# Design review of a minibinder against a cupin domain protein

The starting design was a 94-residue helical minibinder that rested its first helix, fourth helix and C-terminal tail against a cupin domain protein from Actinomycetes, mostly on the target's loops.

Target sequence: MSFTPGHFTGAVEAKTLAAPTRESTLTVYAVTFAAGARTHWHTHPKGQGLYVTDGVALVHIEGQAPQHLAEGESIWIDAGQWHWHGATPERAMTHVAYQQAADDLSTICWQEAVTPTTYSHATKENH

Starting binder: SVESNRKFAEEVMEIFRKVIKNKMTFEEALKKFQEMLKTAKGKQKEILEDIINEFEFLIKDGGWKTFSDVTSENDRRDIIAFMLRVAPELEMLP

Helix 4 ran along target Ala19 to Arg22, where binder Asp78 formed a salt bridge with Arg22. Binder Met13, Ile20, Ile80, Met83 and Leu84 gathered around target Leu105, and the tail reached target Phe8, Ala14, Thr107 and Ile108. All structures were computed, so every effect on binding is a prediction rather than a measurement. Substitutions always refer to the binder.

1. The first variant changed arginine 77 to lysine, where helix 4 lay against target Arg22. Judged against the starting design, its predicted hold was firmer, and it became the current lead. Lys77 kept the same contact, while the tail gained hydrogen bonds to target Gly6 and Trp110. Nothing at position 77 itself explained the gain.

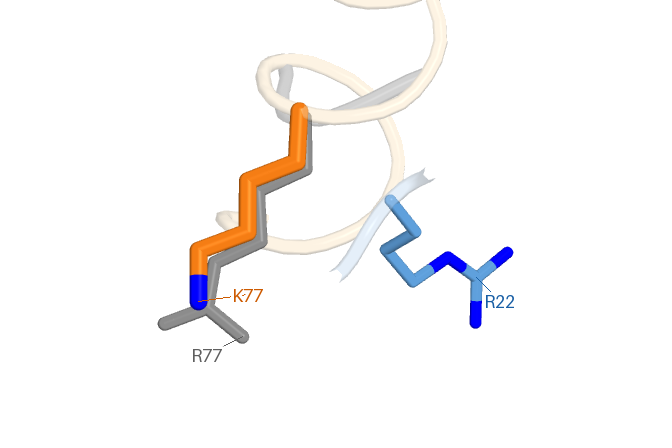
Arginine 77 to lysine beside target Arg22, with the old side chain gray, the new one orange and target residues blue. The close-ups each come from a single predicted structure, whose polar contacts are dashed; the text goes by what most predictions agree on, which may be fewer bonds.

2. This variant combined arginine 6 to threonine, alanine 81 to serine and methionine 92 to valine. Arg6 had engaged target Gly6 and His7, Ala81 target Thr21, and Met92 target Pro5 and Ala14. With these substitutions, modelled binding appeared diminished, and the lead stood. The binder shifted, and although Ser81 kept its contact, Thr6 and Val92 only grazed the target, perhaps for lack of reach.

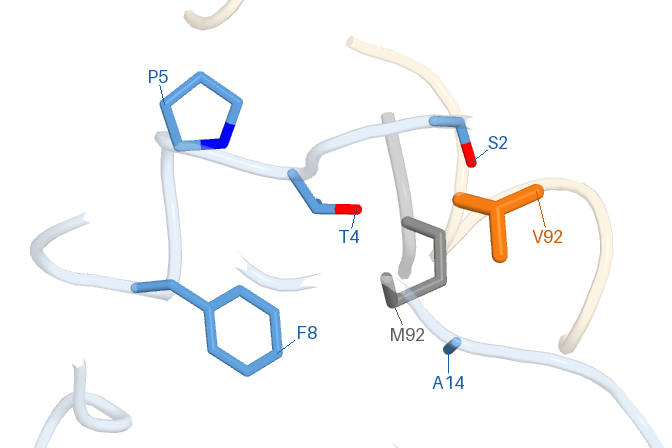
Methionine 92 to valine, with target Ser2, Thr4, Pro5, Phe8 and Ala14.

3. Next came lysine 77 to arginine, leucine 84 to glutamine and leucine 93 to tyrosine. Lys77 had touched target Arg22, Leu84 had nestled among target Pro20, Thr25, Ala101 and Leu105, and Leu93 had shared a backbone hydrogen bond with target Gly6. Predicted binding went up, and all three were carried forward. In a shifted pose, Gln84 hydrogen-bonded to the backbone of target Ala102, Tyr93 met target Thr4 and Phe8, and Arg77 stayed against target Arg22. An amide plausibly suited the exposed loop backbone, though its contribution was not isolated.

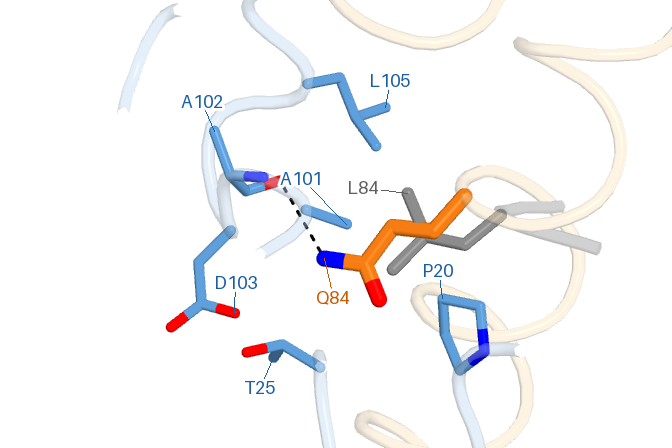
Leucine 84 to glutamine, with target Pro20, Thr25, Ala101, Ala102 and Leu105.

4. Proline 88 to valine altered a helix 4 residue that only brushed target Tyr29. Per the model, it probably boosted affinity, and it joined the lead. The binder resettled with Val88 against target Pro20, Thr27 and Tyr29. The branched side chain likely filled this patch better, and removing proline may also have steadied the helix.

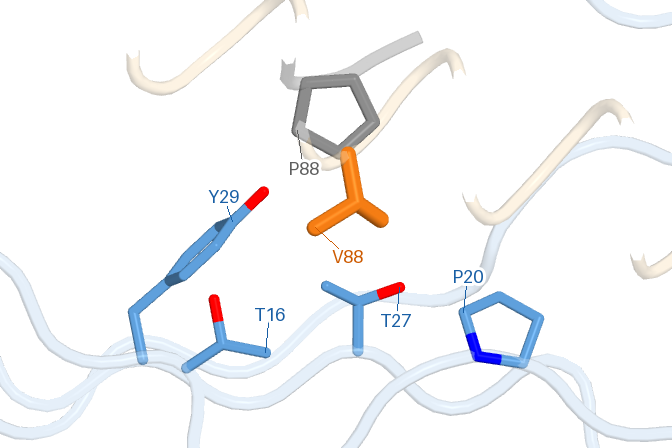
Proline 88 to valine, with target Thr16, Pro20, Thr27 and Tyr29.

5. Arginine 6 to glutamate came with valine 88 to serine and proline 94 to leucine. Arg6 had hydrogen-bonded to target Gly6 and His7, Val88 had covered the patch around target Tyr29, and Pro94 had skimmed target Pro5 to His7. For this combination, predicted binding was higher, making it the current lead. Glu6 rested on target His7, Ser88 made a backbone hydrogen bond to target Tyr29, and Leu94 hardly engaged. New tail packing on target Phe3, Phe8 and Ala14 may have outweighed the lost valine contacts.

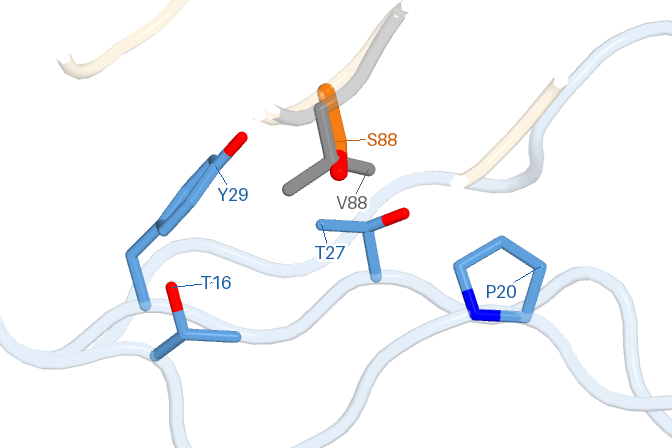
Valine 88 to serine, with target Thr16, Pro20, Thr27 and Tyr29.

6. This variant changed valine 2 to isoleucine, isoleucine 80 to tyrosine and arginine 85 to glutamine. Val2 had touched target Gly6, Ile80 had grazed target Asp103 and Leu105, and Arg85 had lain across target Ala19 and Pro20. The set greatly weakened predicted affinity and was dropped. Ile2 kept its contact, Tyr80 bonded to the backbone of target Asp103 and Asp104, and Gln85 lost target Ala19. Added hydrogen bonds apparently could not offset the extra bulk at 80 or the reduced packing at 85.

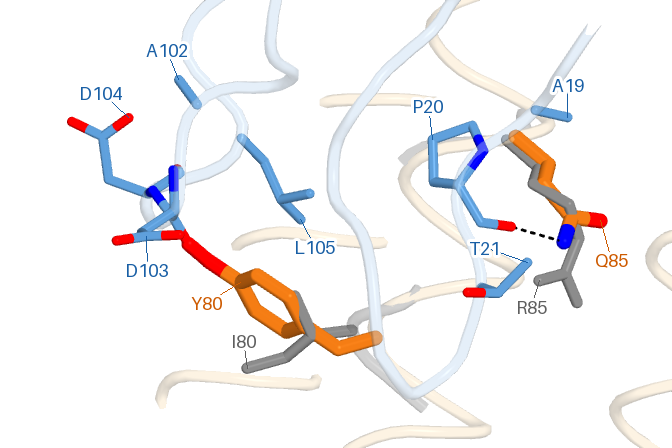
Arginine 85 to glutamine and isoleucine 80 to tyrosine, with target Ala19 to Thr21 and Ala102 to Leu105.

7. Methionine 13 to arginine accompanied arginine 77 to asparagine and tyrosine 93 to phenylalanine. Met13 had touched target Leu105 and Thr107, Arg77 had bridged target Asp103 and the Thr21–Arg22 backbone, and Tyr93 had hydrogen-bonded to target Thr16. Against the current lead, the computed hold was far looser, so none was kept. Arg13 lost target Leu105, while Asn77 and Phe93 retained packing but no polar bonds. Any of these losses could have mattered.

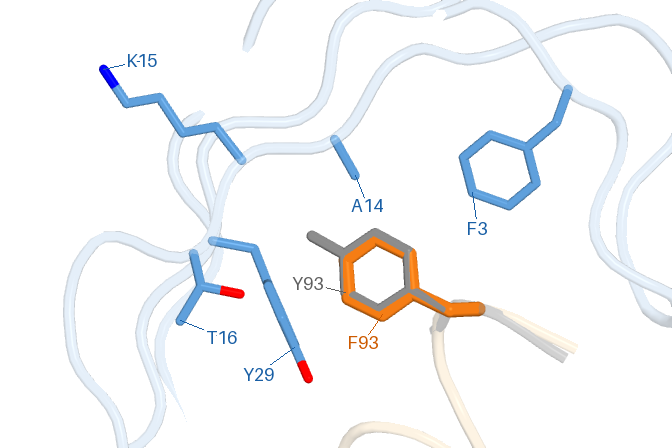
Tyrosine 93 to phenylalanine, with target Phe3, Ala14, Thr16 and Tyr29.

8. Arginine 76 to lysine affected a helix 4 position with no lasting target contact. In its presence, modelled binding appeared unaffected, and the lead kept arginine. Lys76 also stayed clear of the target, consistent with a charge-preserving swap outside the interface.

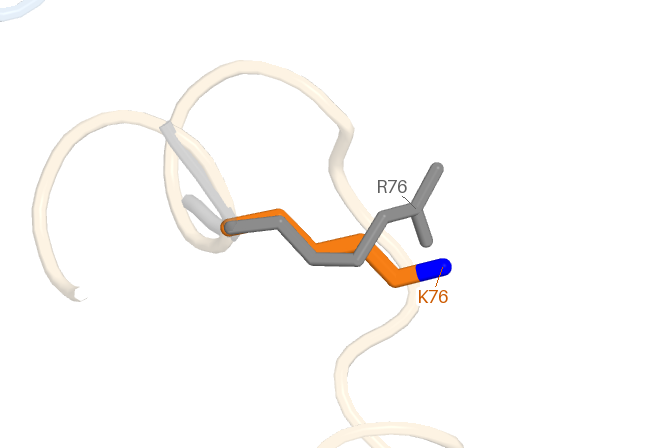
Arginine 76 to lysine, with no target residue near enough to draw.

9. Lysine 43 to glutamate reversed a charge on helix 3, also without steady target contact. Predicted binding went down, and the variant was set aside. Glu43 did not engage either, but helix 1 lost packing on target Gly6, Leu105 and Thr107 as hydrogen bonds formed elsewhere. The effect was presumably indirect.

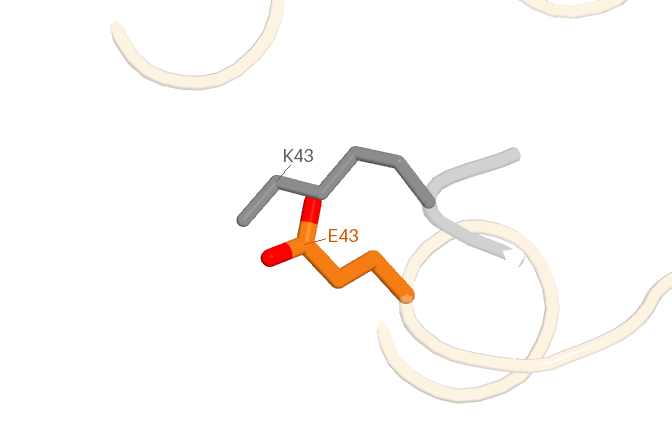
Lysine 43 to glutamate, with no target residue near enough to draw.

10. Helix 4 received isoleucine 80 to valine, alanine 81 to lysine and arginine 85 to asparagine. Ile80 had been marginal, Ala81 had sat on target Thr21, and Arg85 had bonded to the backbone of target Pro20. Per the model, the set probably lowered affinity sharply, and it was discarded. Val80 stayed marginal, Asn85 lost the hydrogen bond, and Lys81 lay against target Arg22, with binder Arg77 also close. Crowded positive charge was a plausible contributor.

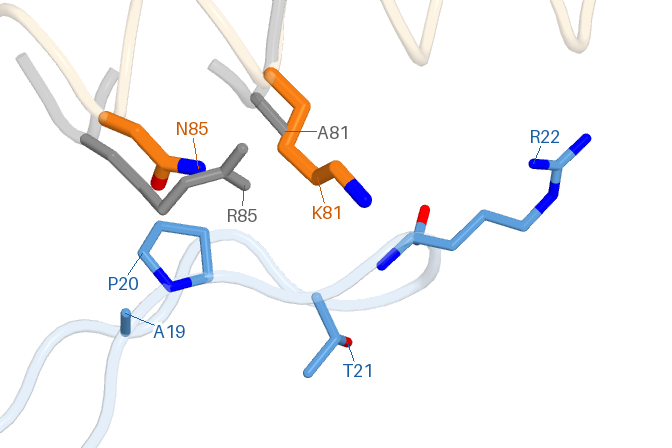
Alanine 81 to lysine and arginine 85 to asparagine, with target Ala19 to Arg22.

11. This variant carried alanine 81 to isoleucine, arginine 85 to lysine, alanine 87 to isoleucine and glutamate 91 to leucine. Ala81 and Arg85 had lined target Ala19 to Thr21, Ala87 had brushed target Thr107, and Glu91 had touched target Ile108. For this group, predicted binding was much lower, and the lead stood. The isoleucines added packing and Leu91 kept its contact, but Lys85 lost the bond to target Pro20, and binder Met13 left target Leu105 as Ile87 met it. The larger side chains may have disrupted an existing fit.

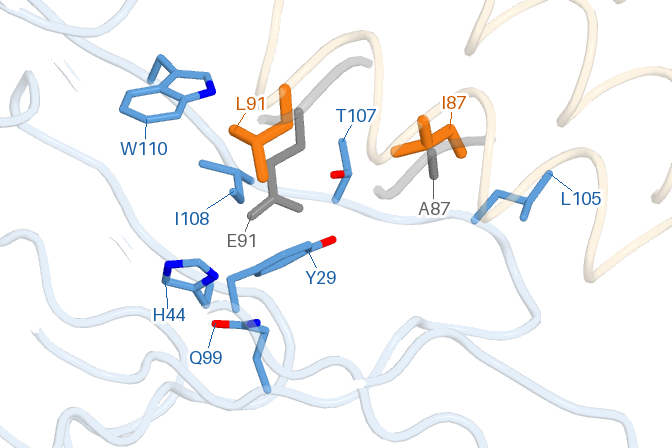
Glutamate 91 to leucine and alanine 87 to isoleucine, with target Tyr29, Leu105, Thr107 and Ile108.

12. Three reversions, glutamate 6 to arginine, glutamine 84 to leucine and serine 88 to proline, joined methionine 92 to phenylalanine. Glu6 had touched target His7, Gln84 and Ser88 had bonded to target Ala102 and Tyr29 respectively, and Met92 had covered target Phe8, Ala14 and Tyr29. The set markedly weakened computed affinity and was not kept. Phe92 added target Phe3 and Leu84 packed more widely, but Arg6 scarcely made contact. Losing the hydrogen bonds at 84 and 88 may have cost more than the packing returned.

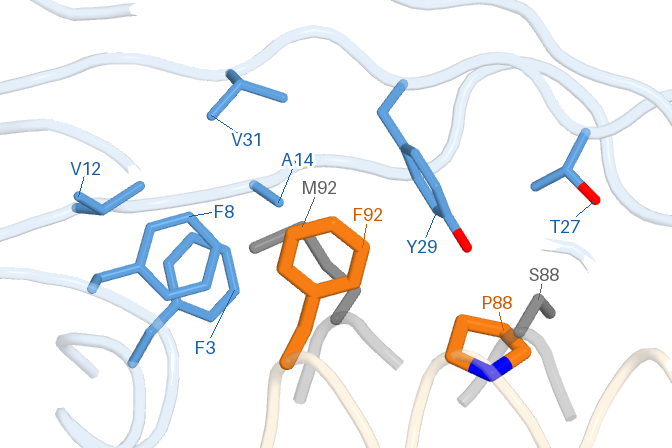
Methionine 92 to phenylalanine and serine 88 to proline, with target Phe3, Phe8, Ala14 and Tyr29.

13. Aspartate 78 to proline came with isoleucine 80 to leucine and alanine 81 to serine. Asp78 had paired with target Arg22, Ile80 had skimmed target Asp103 and Leu105, and Ala81 had touched target Thr21. The predicted hold was looser than that of the current lead, which remained. Ser81 bonded to the backbone of target Thr21 and Leu80 stayed peripheral, but Pro78 gave up the salt bridge and may have strained helix 4.

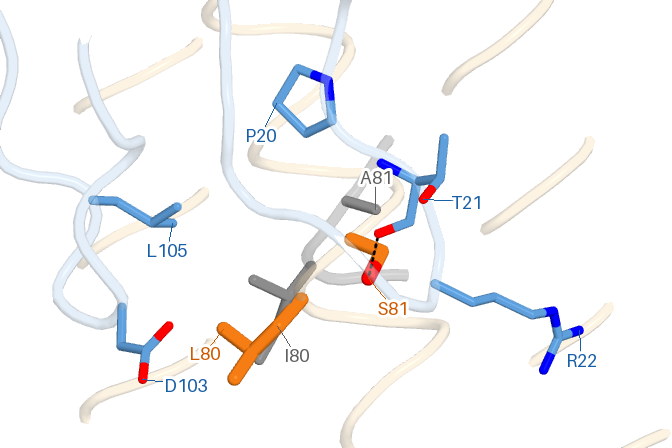
Alanine 81 to serine and isoleucine 80 to leucine, with target Pro20 to Arg22, Asp103 and Leu105.

14. Lysine 7 to arginine changed a helix 1 residue with no persistent target contact. With it, modelled binding appeared unaffected, and the lead kept lysine. Arg7 found no partner either, which likely explained the result.

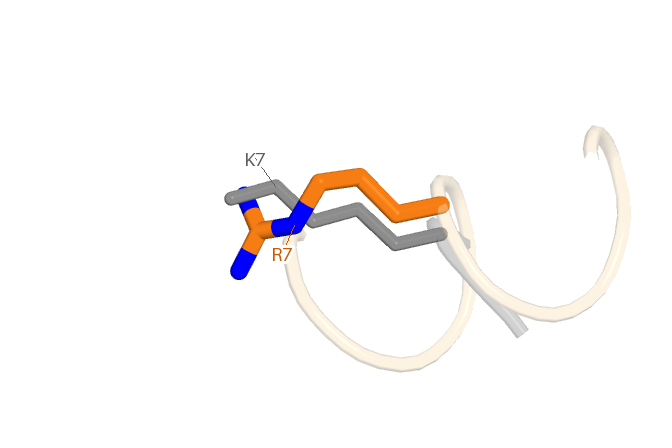
Lysine 7 to arginine, with no target residue near enough to draw.

15. This variant combined lysine 43 to glutamate, serine 88 to valine, leucine 90 to methionine and glutamate 91 to glycine. Lys43 and Leu90 had lacked steady contacts, Ser88 had bonded to target Tyr29, and Glu91 had touched target Ile108. Predicted binding was higher, and all four entered the lead. In a shifted pose, Glu43 and Met90 met target Phe3, while Val88 kept the backbone bond and packed against target Thr16, Thr27 and Tyr29. Gly91 made little contact, but its flexibility may have let the tail resettle. Glu43 had been unfavorable alone, so its companions probably offset or changed its effect.

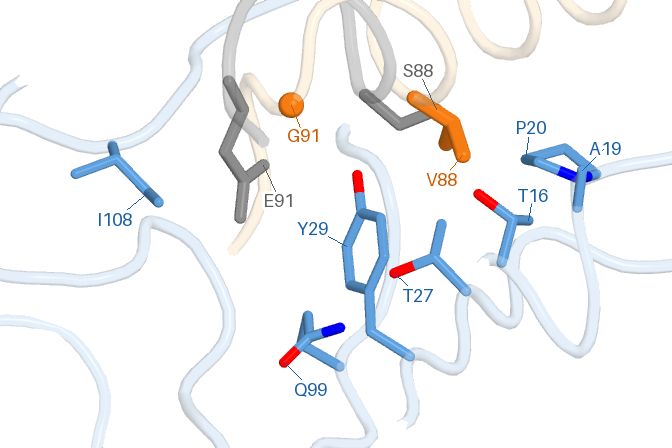
Serine 88 to valine and glutamate 91 to glycine, with target Thr16, Thr27, Tyr29 and Ile108.

16. Arginine 77 to lysine was combined with glutamine 84 to leucine and alanine 87 to glycine. Arg77 had linked target Asp103 with the backbone of Thr21, Arg22 and Ser24, Gln84 had bonded to target Ala102, and Ala87 had grazed target Tyr29. Per the model, affinity probably fell, and the lead stood. Lys77 paired with target Glu23 and Gly87 remained marginal, but the bonds from 77 and 84 to the target backbone vanished. Lysine had helped when Arg77 offered only packing, so its value likely depended on the pose.

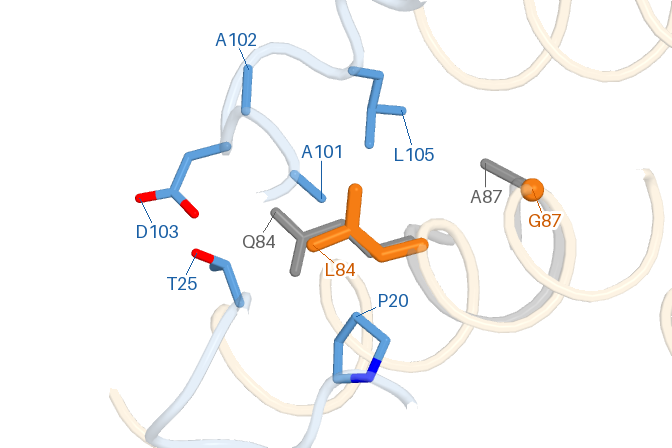
Glutamine 84 to leucine and alanine 87 to glycine, with target Pro20, Thr25, Ala101, Ala102 and Leu105.

17. The substitutions here were glutamate 6 to asparagine, arginine 17 to glutamate, arginine 77 to serine and glutamine 84 to isoleucine. Glu6 had engaged target Gly6 and His7, Arg17 had bonded to target Leu105 and Thr107, and Arg77 and Gln84 had spanned the target's Pro20 and Ala102 loops. The set greatly weakened predicted affinity and was dropped. Asn6 bonded to target Gly6, but the other three positions lost their polar bonds, probably loosening both loops at once.

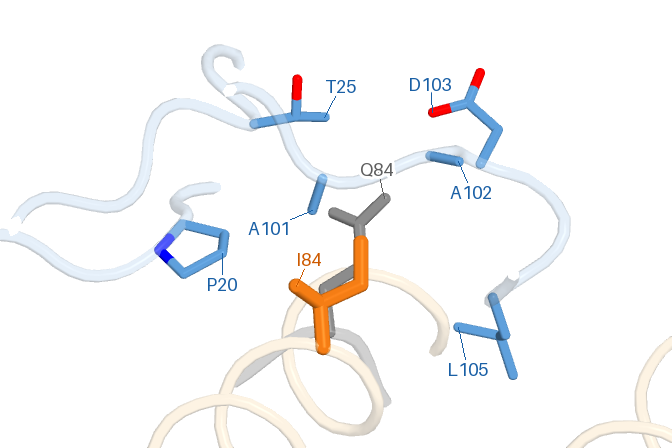
Glutamine 84 to isoleucine, with target Pro20, Ala101, Ala102 and Leu105.

18. Glutamate 43 to tyrosine replaced a residue lying against target Ser2 and Phe3. Judged against the current lead, the computed hold was neither firmer nor looser, and glutamate stayed. Tyr43 made no steady contact, and binder Asn5 and Phe8 lost target Phe3 while binder Leu94 gained it. These contacts may have been readily traded.

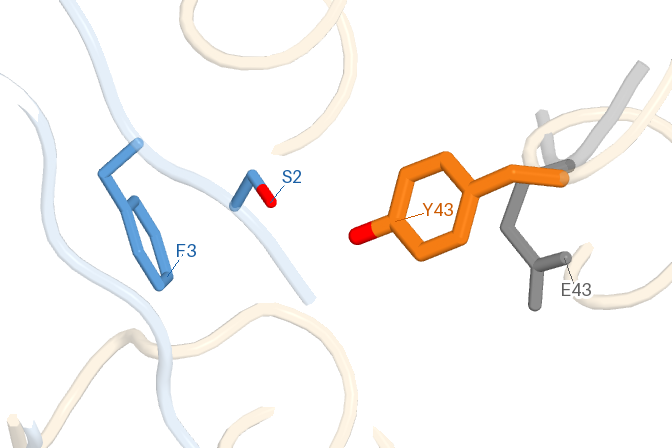
Glutamate 43 to tyrosine, with target Ser2 and Phe3.

19. Asparagine 5 to histidine came with glutamate 6 to arginine and tyrosine 93 to leucine. Asn5 had bonded to the target backbone at Thr4, Glu6 at His7, and Tyr93 at Ala102 and Ser106. With these substitutions, modelled binding appeared diminished, and none was kept. All three positions still packed against the target, and Arg6 bonded to the side chain of target His7, but the backbone bonds were gone, a likely cause of the decline.

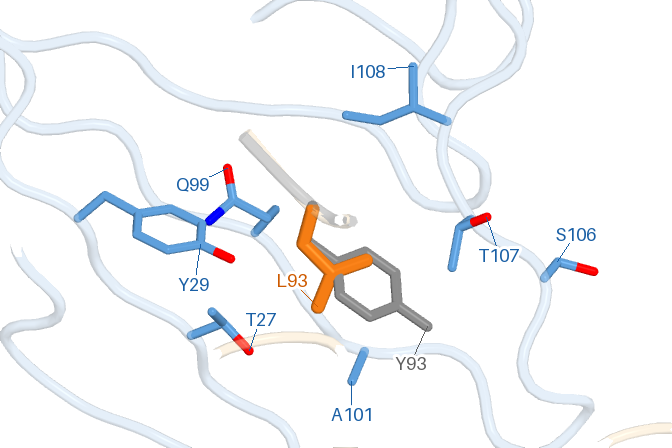
Tyrosine 93 to leucine, with target Thr27, Ala101, Ser106 and Thr107.

Variant 15 was the best design overall, with a confidently modelled interface and far better predicted binding than the start. It differed from the starting binder by Glu6, Glu43, Gln84, Val88, Met90, Gly91, Tyr93 and Leu94.

Final binder: SVESNEKFAEEVMEIFRKVIKNKMTFEEALKKFQEMLKTAKGEQKEILEDIINEFEFLIKDGGWKTFSDVTSENDRRDIIAFMQRVAVEMGMYL

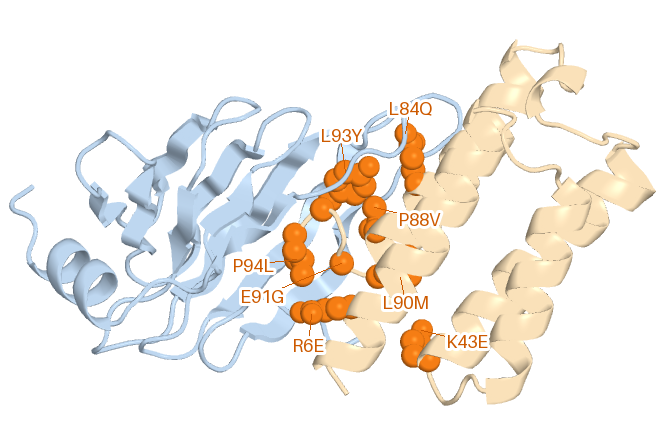
The final complex, with the target pale blue, the binder pale orange and side chains that differ from the start as orange spheres.

The predictions favored a binder whose helix 4 joined the target's Pro20–Ser24 and Ala101–Thr107 loops through polar contacts. That meant long hydrogen-bond donors at binder positions 77, 84 and 85 (arginine, glutamine and arginine in the final pose), an acid at 78 facing target Arg22, and a small residue at 81. On helix 1, they favored hydrophobic Met13 against target Leu105, with Arg17 bonding to the same loop. Valine at binder position 88 beat proline on its own, though serine also appeared in an improved design. The best tail combined a flexible Gly91 with a Tyr93 that both packed and hydrogen-bonded.

The predictions disfavored variants with extra bulk at binder positions 80 and 81, positive charge at 13 or 81, proline at 78 or 88, or replacements that gave up hydrogen bonds to the target's loop backbone. Conservative swaps at 7 and 76 made no evident difference. Most of these preferences came from grouped substitutions, so the share owed to any one position remained an inference.